Student: A phenylalanine in a loop of our target, a DUF2922 domain-containing protein from Clostridium, is surrounded by side chains from a nanobody binder.

The target sequence is: MSNILSISFITSNGSKASLSIADVRENITKEEIENLMNLIIRKGYFETKNGSLIAINAAKIVKKEENKVI

The starting binder is: EVQLLESGGGLVQPGGSLRLSCAASGFTFSDDVMSWVRQAPGKGPEWVSGIFPGGLGSYYARSVEGRFTISRDNSKNTLYLQMNSLRAEDTAVYYCAKNATPRLDGTDVTYDHRGQGTLVTVSS

Computed backbone of the complex, before any changes:
């Protein structure tokens, strides 16, 4: 079982871009997620074909559970 | 001044494992996003993985997801890359990088600082 933080941003040309973050602490808070997303925007850690990330769009925790049947 | 020194590279067979280390100095290591970048002969730099400060998680290029694990030890100012299930296409010089800017929809990367690199050769 792993927790994946799926976050998305608005790019400078108005498109959306997403990032999946692995190994997120079980006790991560909304405030920590918002601070991380703002850090990503402020520091410019990522680029896309649609420009840089300029605004927060969404964040969610995705749990993936695989049940091996064979 | 910022200094990054990679080590741990070598010759391994396909399916093998290596653990790379990067000793960092000259900046507040615990506050930065750190990355591994690789460059195969005749190719441009390719972003491999990054790790956020504060236990906020890690992210990976699709080509290495599930096989490589990035980690950091802030008490030693050291970044690590555990590489498992190595393949011939993983052969490259691996660099520890500060301020890397990967493309989310590709593998291209730019960065301000990197070390001299450590060579990983995956060959039978």
């Amino acid at each position: 079982m792993s927790n994946i933080l799926s976050i998305s941003f608005i790019t400078s040309n108005g498109s959306k871009a997403s990032l999946s973050i692995a190994d997120v602490r079980e006790n991560i808070t909304k405030e920590e997620i918002e601070n991380l997303m703002n850090l990503i925007i402020r520091k410019g850690y990522f680029e896309t074909k649609n420009g840089s990330l300029i605004a927060i769009n969404a964040a969610k925790i995705v749990k993936k559970e695989e049940n091996k049947v064979i | 001044e910022v200094q990054l020194l990679e080590s741990g590279g070598g010759l391994v067979q396909p399916g093998g494992s290596l653990r790379l280390s990067c000793a960092a100095s000259g900046f507040t290591f615990s506050d930065d996003v750190m990355s591994w970048v690789r460059q195969a002969p005749g190719k441009g730099p390719e972003w491999v993985s990054g790790i956020f400060p504060g236990g906020l998680g890690s992210y990976y290029a699709r080509s290495v997801e599930g096989r490589f694990t990035i980690s950091r030890d802030n008490s030693k100012n050291t970044l690590y890359l555990q590489m498992n299930s190595l393949r011939a296409e993983d052969t490259a010089v691996y660099y520890c990088a500060k301020n890397a800017t990967p493309r989310l929809d590709g593998t291209d990367v730019t960065y301000d600082h990197r070390g001299q690199g450590t060579l990983v050769t995956v060959s039978s």

How do they meet?

Tutor: That residue is Phe46, numbering each chain sequentially rather than by an antibody scheme. The binder's CDR3 runs along target Tyr45 to Lys49, while CDR2 covers Phe46 and nearby hydrophobic strand and helix residues. All structures and outcomes here are computed predictions, untested by experiment. Each mutant is built on the best design so far, called the parent.

Student: How do G57F, T101M and R103P alter the way the binder recognises the target?

Tutor: Predicted recognition becomes far worse. In the parent, Gly57 lightly brushes target Ile21 to Asp23, Thr101 rests on target Tyr45 and Phe46, and Arg103 makes little contact. The mutant has no reliable bound structure. A crowded phenylalanine or a backbone-restricting proline could be responsible.

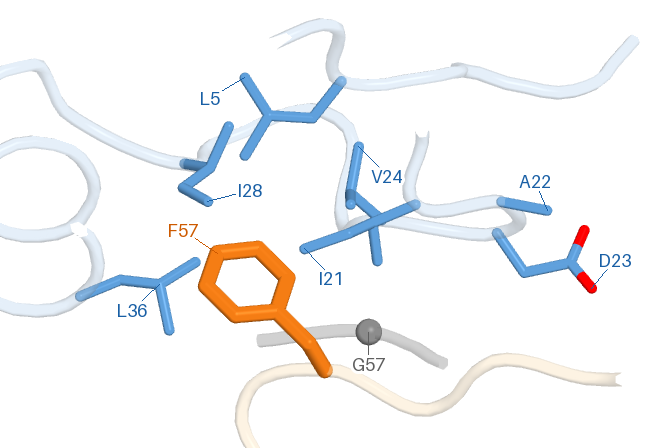
G57F is shown with the old residue gray, the new one orange and target residues, including Ile21, Ala22 and Asp23, blue. Here and below, any dashes link polar atoms that lie close in one sampled model; the description keeps to bonds found in a majority of the models.

Student: Does binding survive V33A, S58T and R103S intact?

Tutor: Yes, predicted binding is about the same, so the parent stays. Binder Ala33 still meets target Tyr45, and Ser103, like the arginine, hardly engages. Binder Thr58 keeps the backbone hydrogen bond with target Ala22 and adds bonds to Ala22 and Asp23, yet the set brings no net gain.

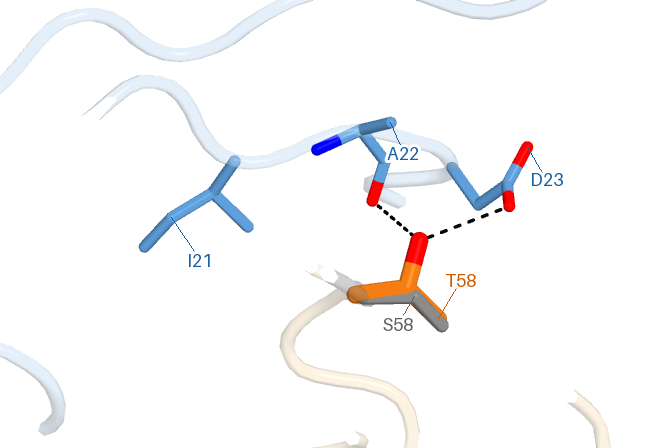
S58T is shown beside target Ile21, Ala22 and Asp23.

Student: Do F52I, G55S and D105F reduce the binder's affinity?

Tutor: Yes, predicted affinity drops sharply, and no dependable complex emerges. The parent's Phe52 nestles against target Ile21, Leu36, Ile40 and Phe46, its Gly55 skims Arg25, and its Asp105 hydrogen-bonds to the Lys49 backbone. Losing either the aromatic ring or that polar bond could be costly.

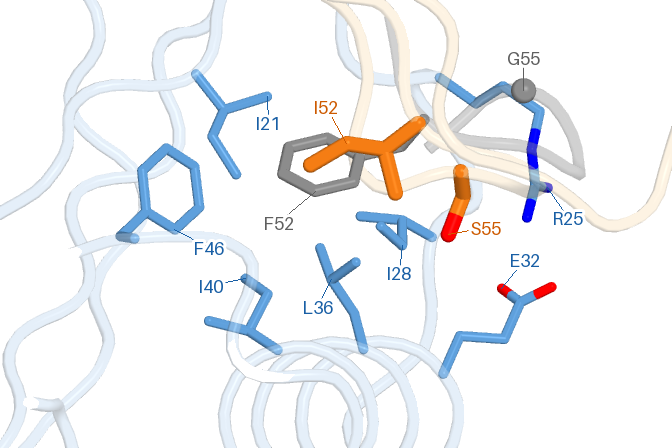
F52I and G55S are laid onto the parent's pose, near target Ile21, Arg25, Leu36, Ile40 and Phe46.

Student: Any binding benefit from S58D with Y59F?

Tutor: None, the pair is a predicted liability. In the parent, Ser58 pairs with the backbone of target Ala22, and Tyr59 lies against target Leu19 and Phe46. The mutant's placement is uncertain, so repulsion between the new aspartate and target Asp23 is only a possibility.

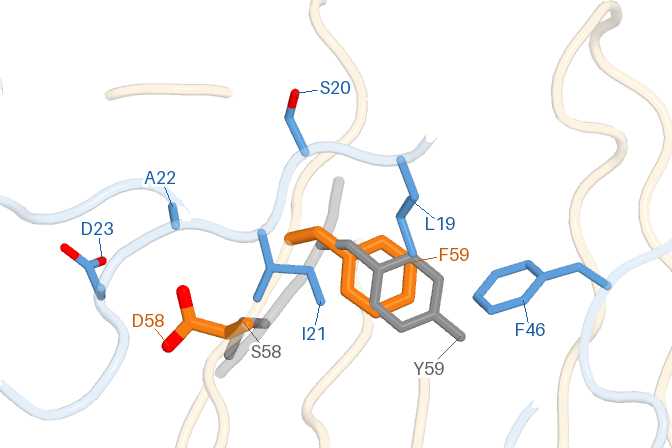
S58D and Y59F appear with target Leu19, Ala22, Asp23 and Phe46.

Student: Does the T101I, P102M, R103S mutant gain or lose affinity compared with the parent?

Tutor: It gains predicted affinity and becomes the parent. Binder residue 101 shifts from target Tyr45 and Phe46 to Glu47, while Ser103 stays peripheral. Binder Met102 touches both target rings, keeps the backbone bond with Glu47 and adds one with Tyr45. Unlike proline, methionine has a backbone NH to donate, which plausibly helps.

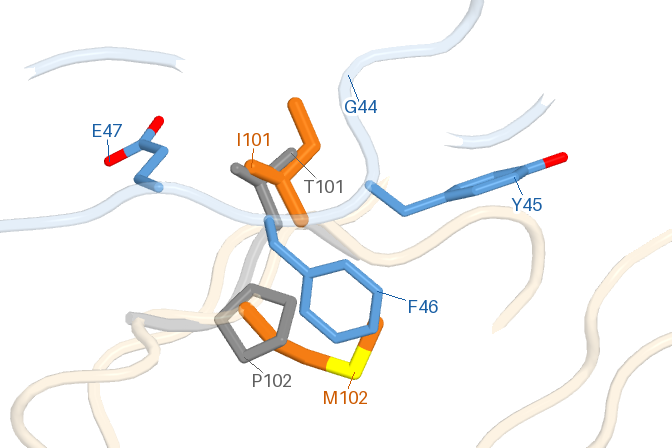
P102M and T101I are shown along target Gly44 to Glu47.

Student: How do F52L, G55D and L104I alter recognition?

Tutor: It worsens greatly in the prediction. Binder Leu52 keeps target Ile21 and finds Tyr45, but gives up Leu36, Ile40 and Phe46. Binder Asp55 loses glycine's backbone bond with target Arg25, and neighbouring Leu56 leaves target Ile28. Binder Ile104 adds target Leu19, apparently too little to offset the CDR2 losses.

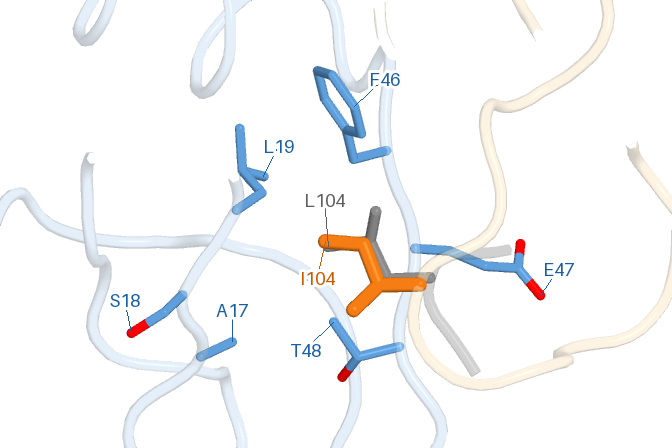
L104I is shown with target Leu19, Phe46, Glu47 and Thr48.

Student: Does binding survive Y59H, A100V and M102H intact?

Tutor: No, it is predicted to weaken. Binder His59 loses target Leu19, and His102 keeps its backbone bonds but stops leaning on target Tyr45. Binder residue 100 remains marginal. The more polar histidines may cover this hydrophobic surface less well.

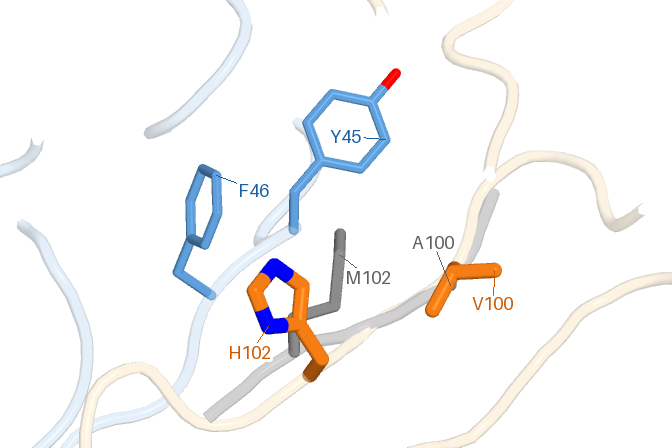
M102H and A100V appear beside target Tyr45 and Phe46.

Student: Do S58T, I101T and M102P reduce affinity?

Tutor: Yes, computed affinity falls. Binder Thr58 again adds hydrogen bonds, but restoring Pro102 removes the backbone bond and packing with target Tyr45. Binder Thr101 touches target Phe46 as well as Glu47. Since binder Ser103 remains, the earlier gain probably owes more to the pair at 101 and 102.

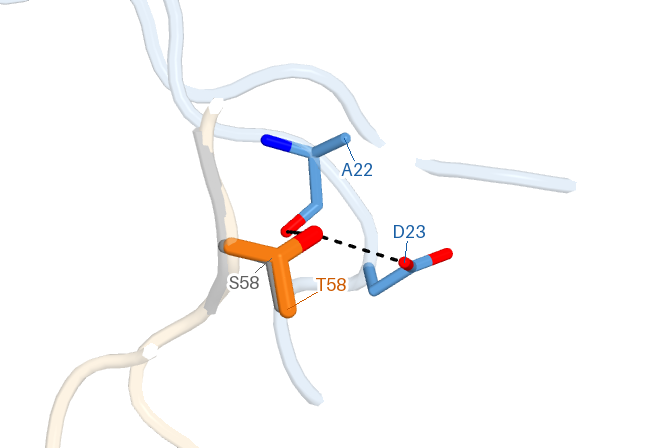
S58T is shown next to target Ala22 and Asp23.

Student: Any binding benefit from G57E alone?

Tutor: None, it is a severe predicted liability, with no trustworthy bound arrangement. Binder Gly57 lies close to target Ile21 to Val24 while hardly touching them. There may be no room for a side chain, particularly an acidic one near target Asp23, or the loop may need glycine's backbone freedom.

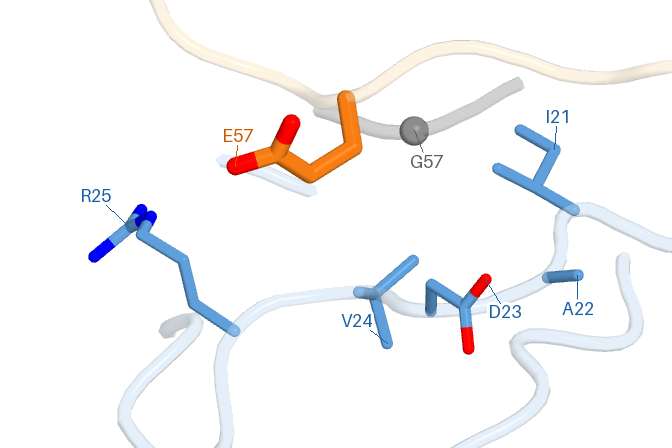
G57E is shown alongside target Ile21 to Arg25.

Student: Explain whether the V33P mutant gains or loses affinity.

Tutor: It gains affinity in the model and is the new parent. In the binder's CDR1, proline rests on target Tyr45 just as valine does, so the contacts don't explain the gain. Proline might steady the loop.

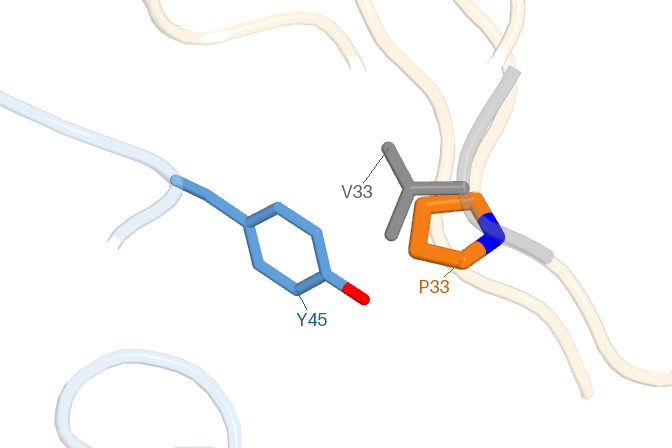
V33P is shown against target Tyr45.

Student: How do M102D and S103Y change recognition?

Tutor: Modelled recognition is much poorer. Binder Asp102 keeps both backbone bonds and still meets target Phe46, while Tyr103 makes fuller contact with target Glu47. The contacts show no obvious loss, but placing a charge against a hydrophobic ring could cost it favorable interactions with water.

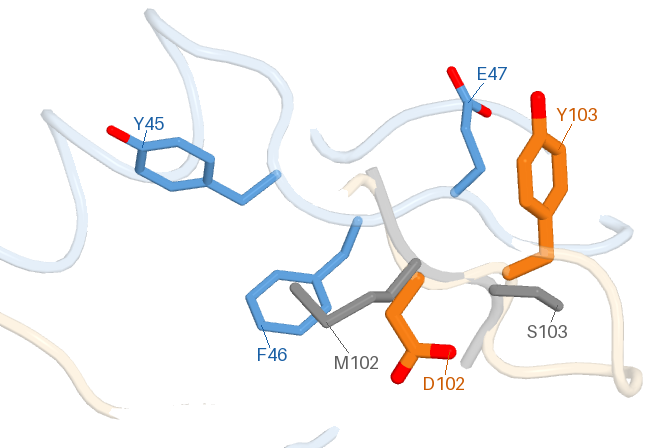
M102D and S103Y appear with target Tyr45, Phe46 and Glu47.

Student: Does binding survive P33W intact?

Tutor: No, predicted binding weakens greatly. Binder Trp33 reaches target Phe46 as well as Tyr45, and binder Tyr59 and Tyr60 gain contacts along the target strand. Those additions don't explain the loss, though the bulky ring may strain the overall fit.

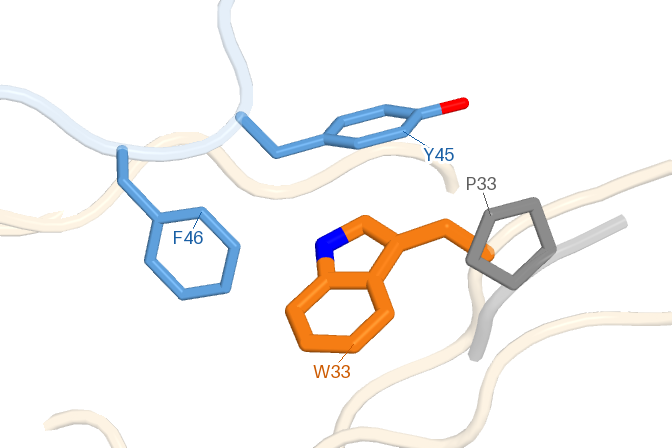
P33W is shown beside target Tyr45 and Phe46.

Student: Do N99Y and D105E reduce affinity?

Tutor: No, they raise predicted affinity, and both pass into the parent. Where binder Asn99 only grazes target Tyr45, Tyr99 lies against Tyr45 and Lys43 and hydrogen-bonds to the Lys43 backbone. Binder Glu105 keeps aspartate's contacts with target Thr48 and Lys49, though Phe52 loses target Phe46. Tyrosine's reach is an appealing explanation, but neither mutation is tested alone.

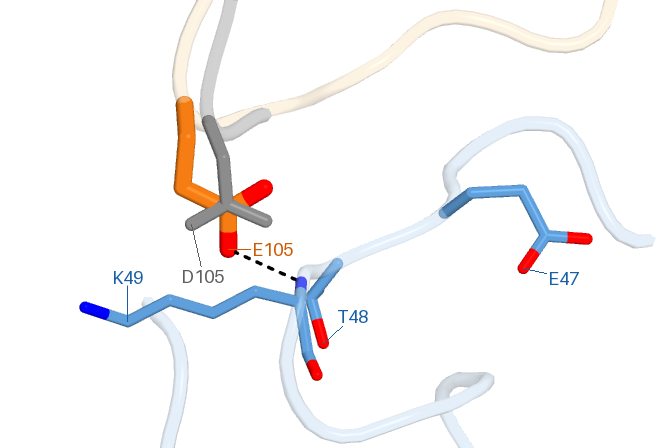
D105E is shown with target Glu47, Thr48 and Lys49.

Student: Any binding benefit from L56W, Y99Q and L104H?

Tutor: None, predicted binding is far worse, without a convincing complex. The parent's Leu56 fits against target Ile28 and Leu36, and its Leu104 against Phe46 and Thr48. Added bulk at the first, polarity at the second or loss of the binder's Tyr99 ring could each hurt.

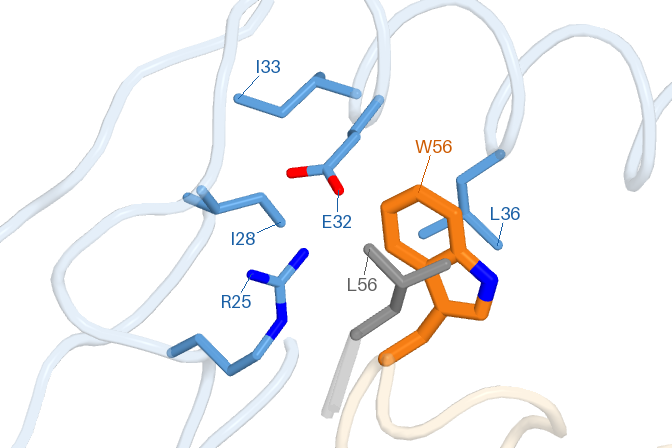
L56W is shown near target Arg25, Ile28, Glu32 and Leu36.

Student: Does the S103Y, L104V mutant gain or lose affinity?

Tutor: It loses a great deal of predicted affinity. Binder Tyr103 settles against target Glu47, but Val104 loses leucine's packing with target Phe46 and Thr48 and its backbone bond with Glu47. Valine may be too short, although S103Y also appears in an earlier poor mutant and may share the blame.

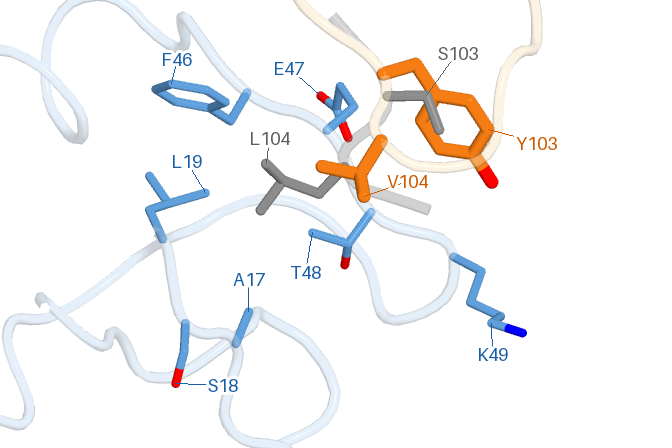
L104V and S103Y appear with target Leu19 and Phe46 to Lys49.

Student: How do F52M, Y59F and M102N alter recognition?

Tutor: It is expected to worsen sharply, and the binder cannot be placed with confidence. The mutations remove the ring facing target Ile21, Leu36 and Ile40, strip the hydroxyl from binder Tyr59, and make a neighbour of target Phe46 polar. Their separate costs are unknown.

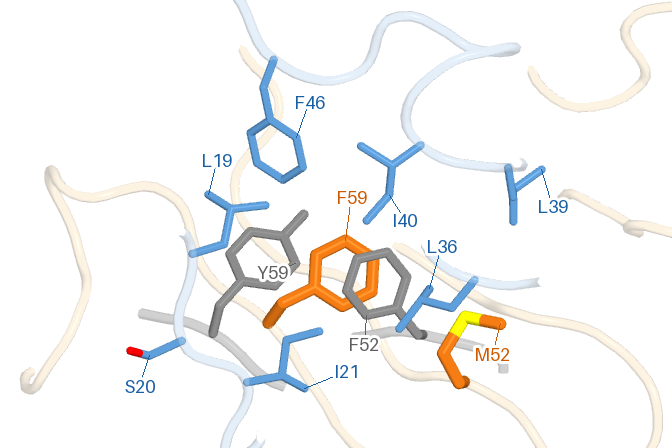
Y59F and F52M are shown among target Leu19, Ile21, Leu36, Ile40 and Phe46.

Student: Does binding survive A100M intact?

Tutor: No, it weakens in the prediction. Binder Met100, like alanine, scarcely reaches target Tyr45, while binder Met102 gains contact with that ring. The contacts offer no clear reason for the decline.

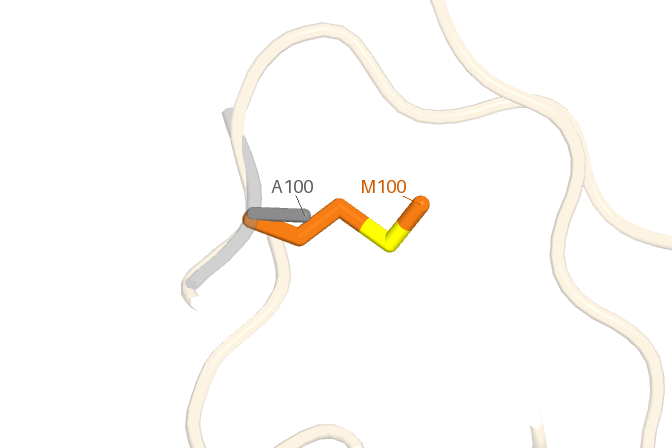
A100M is shown with no target residue close enough to draw.

Student: Do G57F, I101V and E105D reduce affinity?

Tutor: Yes, predicted affinity falls steeply, leaving no reliable structure. The binder side chains meeting target Glu47, Thr48 and Lys49 get shorter, and a ring replaces Gly57 beside the target strand. Given G57E, I suspect the glycine's loss, though this mutant doesn't isolate it.

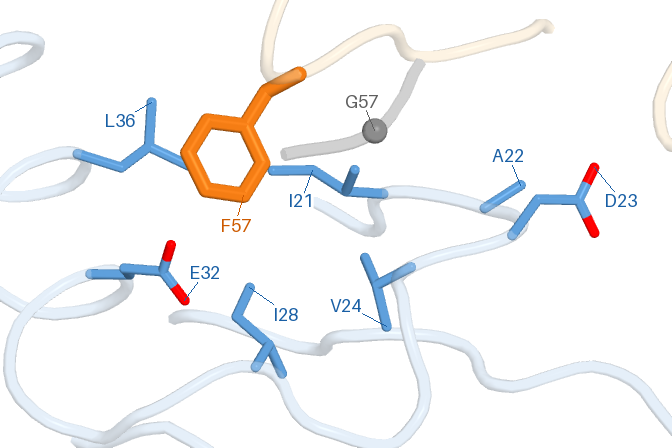
G57F is shown near target Ile21 to Val24, Ile28 and Leu36.

Student: Any binding benefit from G57F, S103P and E105D?

Tutor: None, they are a large predicted liability, and the bound geometry is uncertain. Binder Ser103 hardly touches target Glu47, but proline could distort its hydrogen-bonded neighbours, and Asp105 shortens the reach toward target Lys49. Losing binder Gly57 is again a plausible cause.

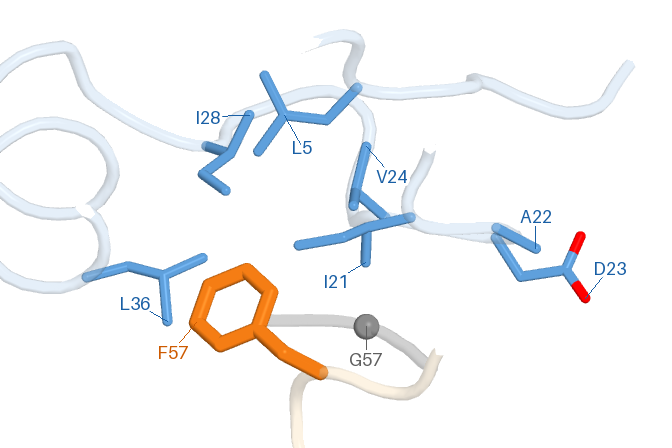
G57F appears with target Leu5, Ile21 to Val24 and Leu36.

Student: Which design comes out best?

Tutor: The one carrying V33P, N99Y, T101I, P102M, R103S and D105E. It is predicted to bind far better than the start, with a confidently modelled interface.

Its sequence is: EVQLLESGGGLVQPGGSLRLSCAASGFTFSDDPMSWVRQAPGKGPEWVSGIFPGGLGSYYARSVEGRFTISRDNSKNTLYLQMNSLRAEDTAVYYCAKYAIMSLEGTDVTYDHRGQGTLVTVSS

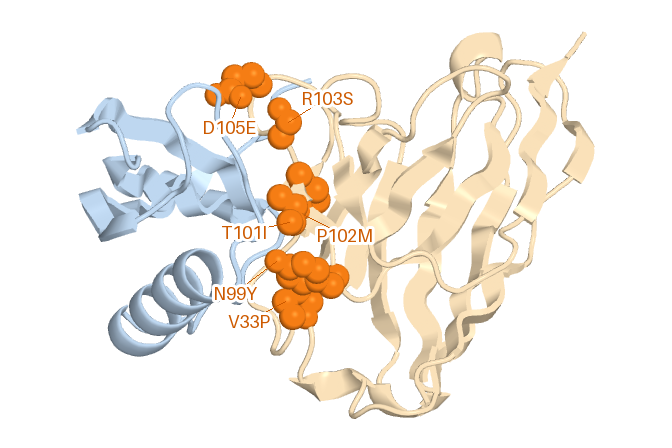
The final complex has the target pale blue, the binder pale orange and side chains that differ from the start as orange spheres.

Student: So what does this target want from a binder?

Tutor: The predictions favor backbone pairing surrounded by well-fitted hydrophobic side chains. In CDR3, that means nonpolar Met102, with its free backbone NH, and Leu104, which together cover target Phe46 and pair with the Tyr45 and Glu47 backbone. Around them, binder Tyr99 reaches target Lys43 and Tyr45, Ile101 meets target Glu47, and an acidic residue at 105 bonds to the target's Lys49 backbone. In CDR1, compact Pro33 suits target Tyr45.

In CDR2, they favor aromatic Phe52 and aliphatic Leu56 over target Ile21, Ile28, Leu36 and Ile40, with Tyr59 on target Leu19 and Phe46. Binder Gly55 and Ser58 supply backbone bonds to target Arg25 and Ala22.

They disfavor replacing binder Gly57, or placing tryptophan at 33 or methionine at 100. Less certainly, because those mutations come in groups, they disfavor polar side chains at 102, tyrosine at 103 and replacing Phe52 or Leu104. Extra contacts alone do not ensure better predicted binding.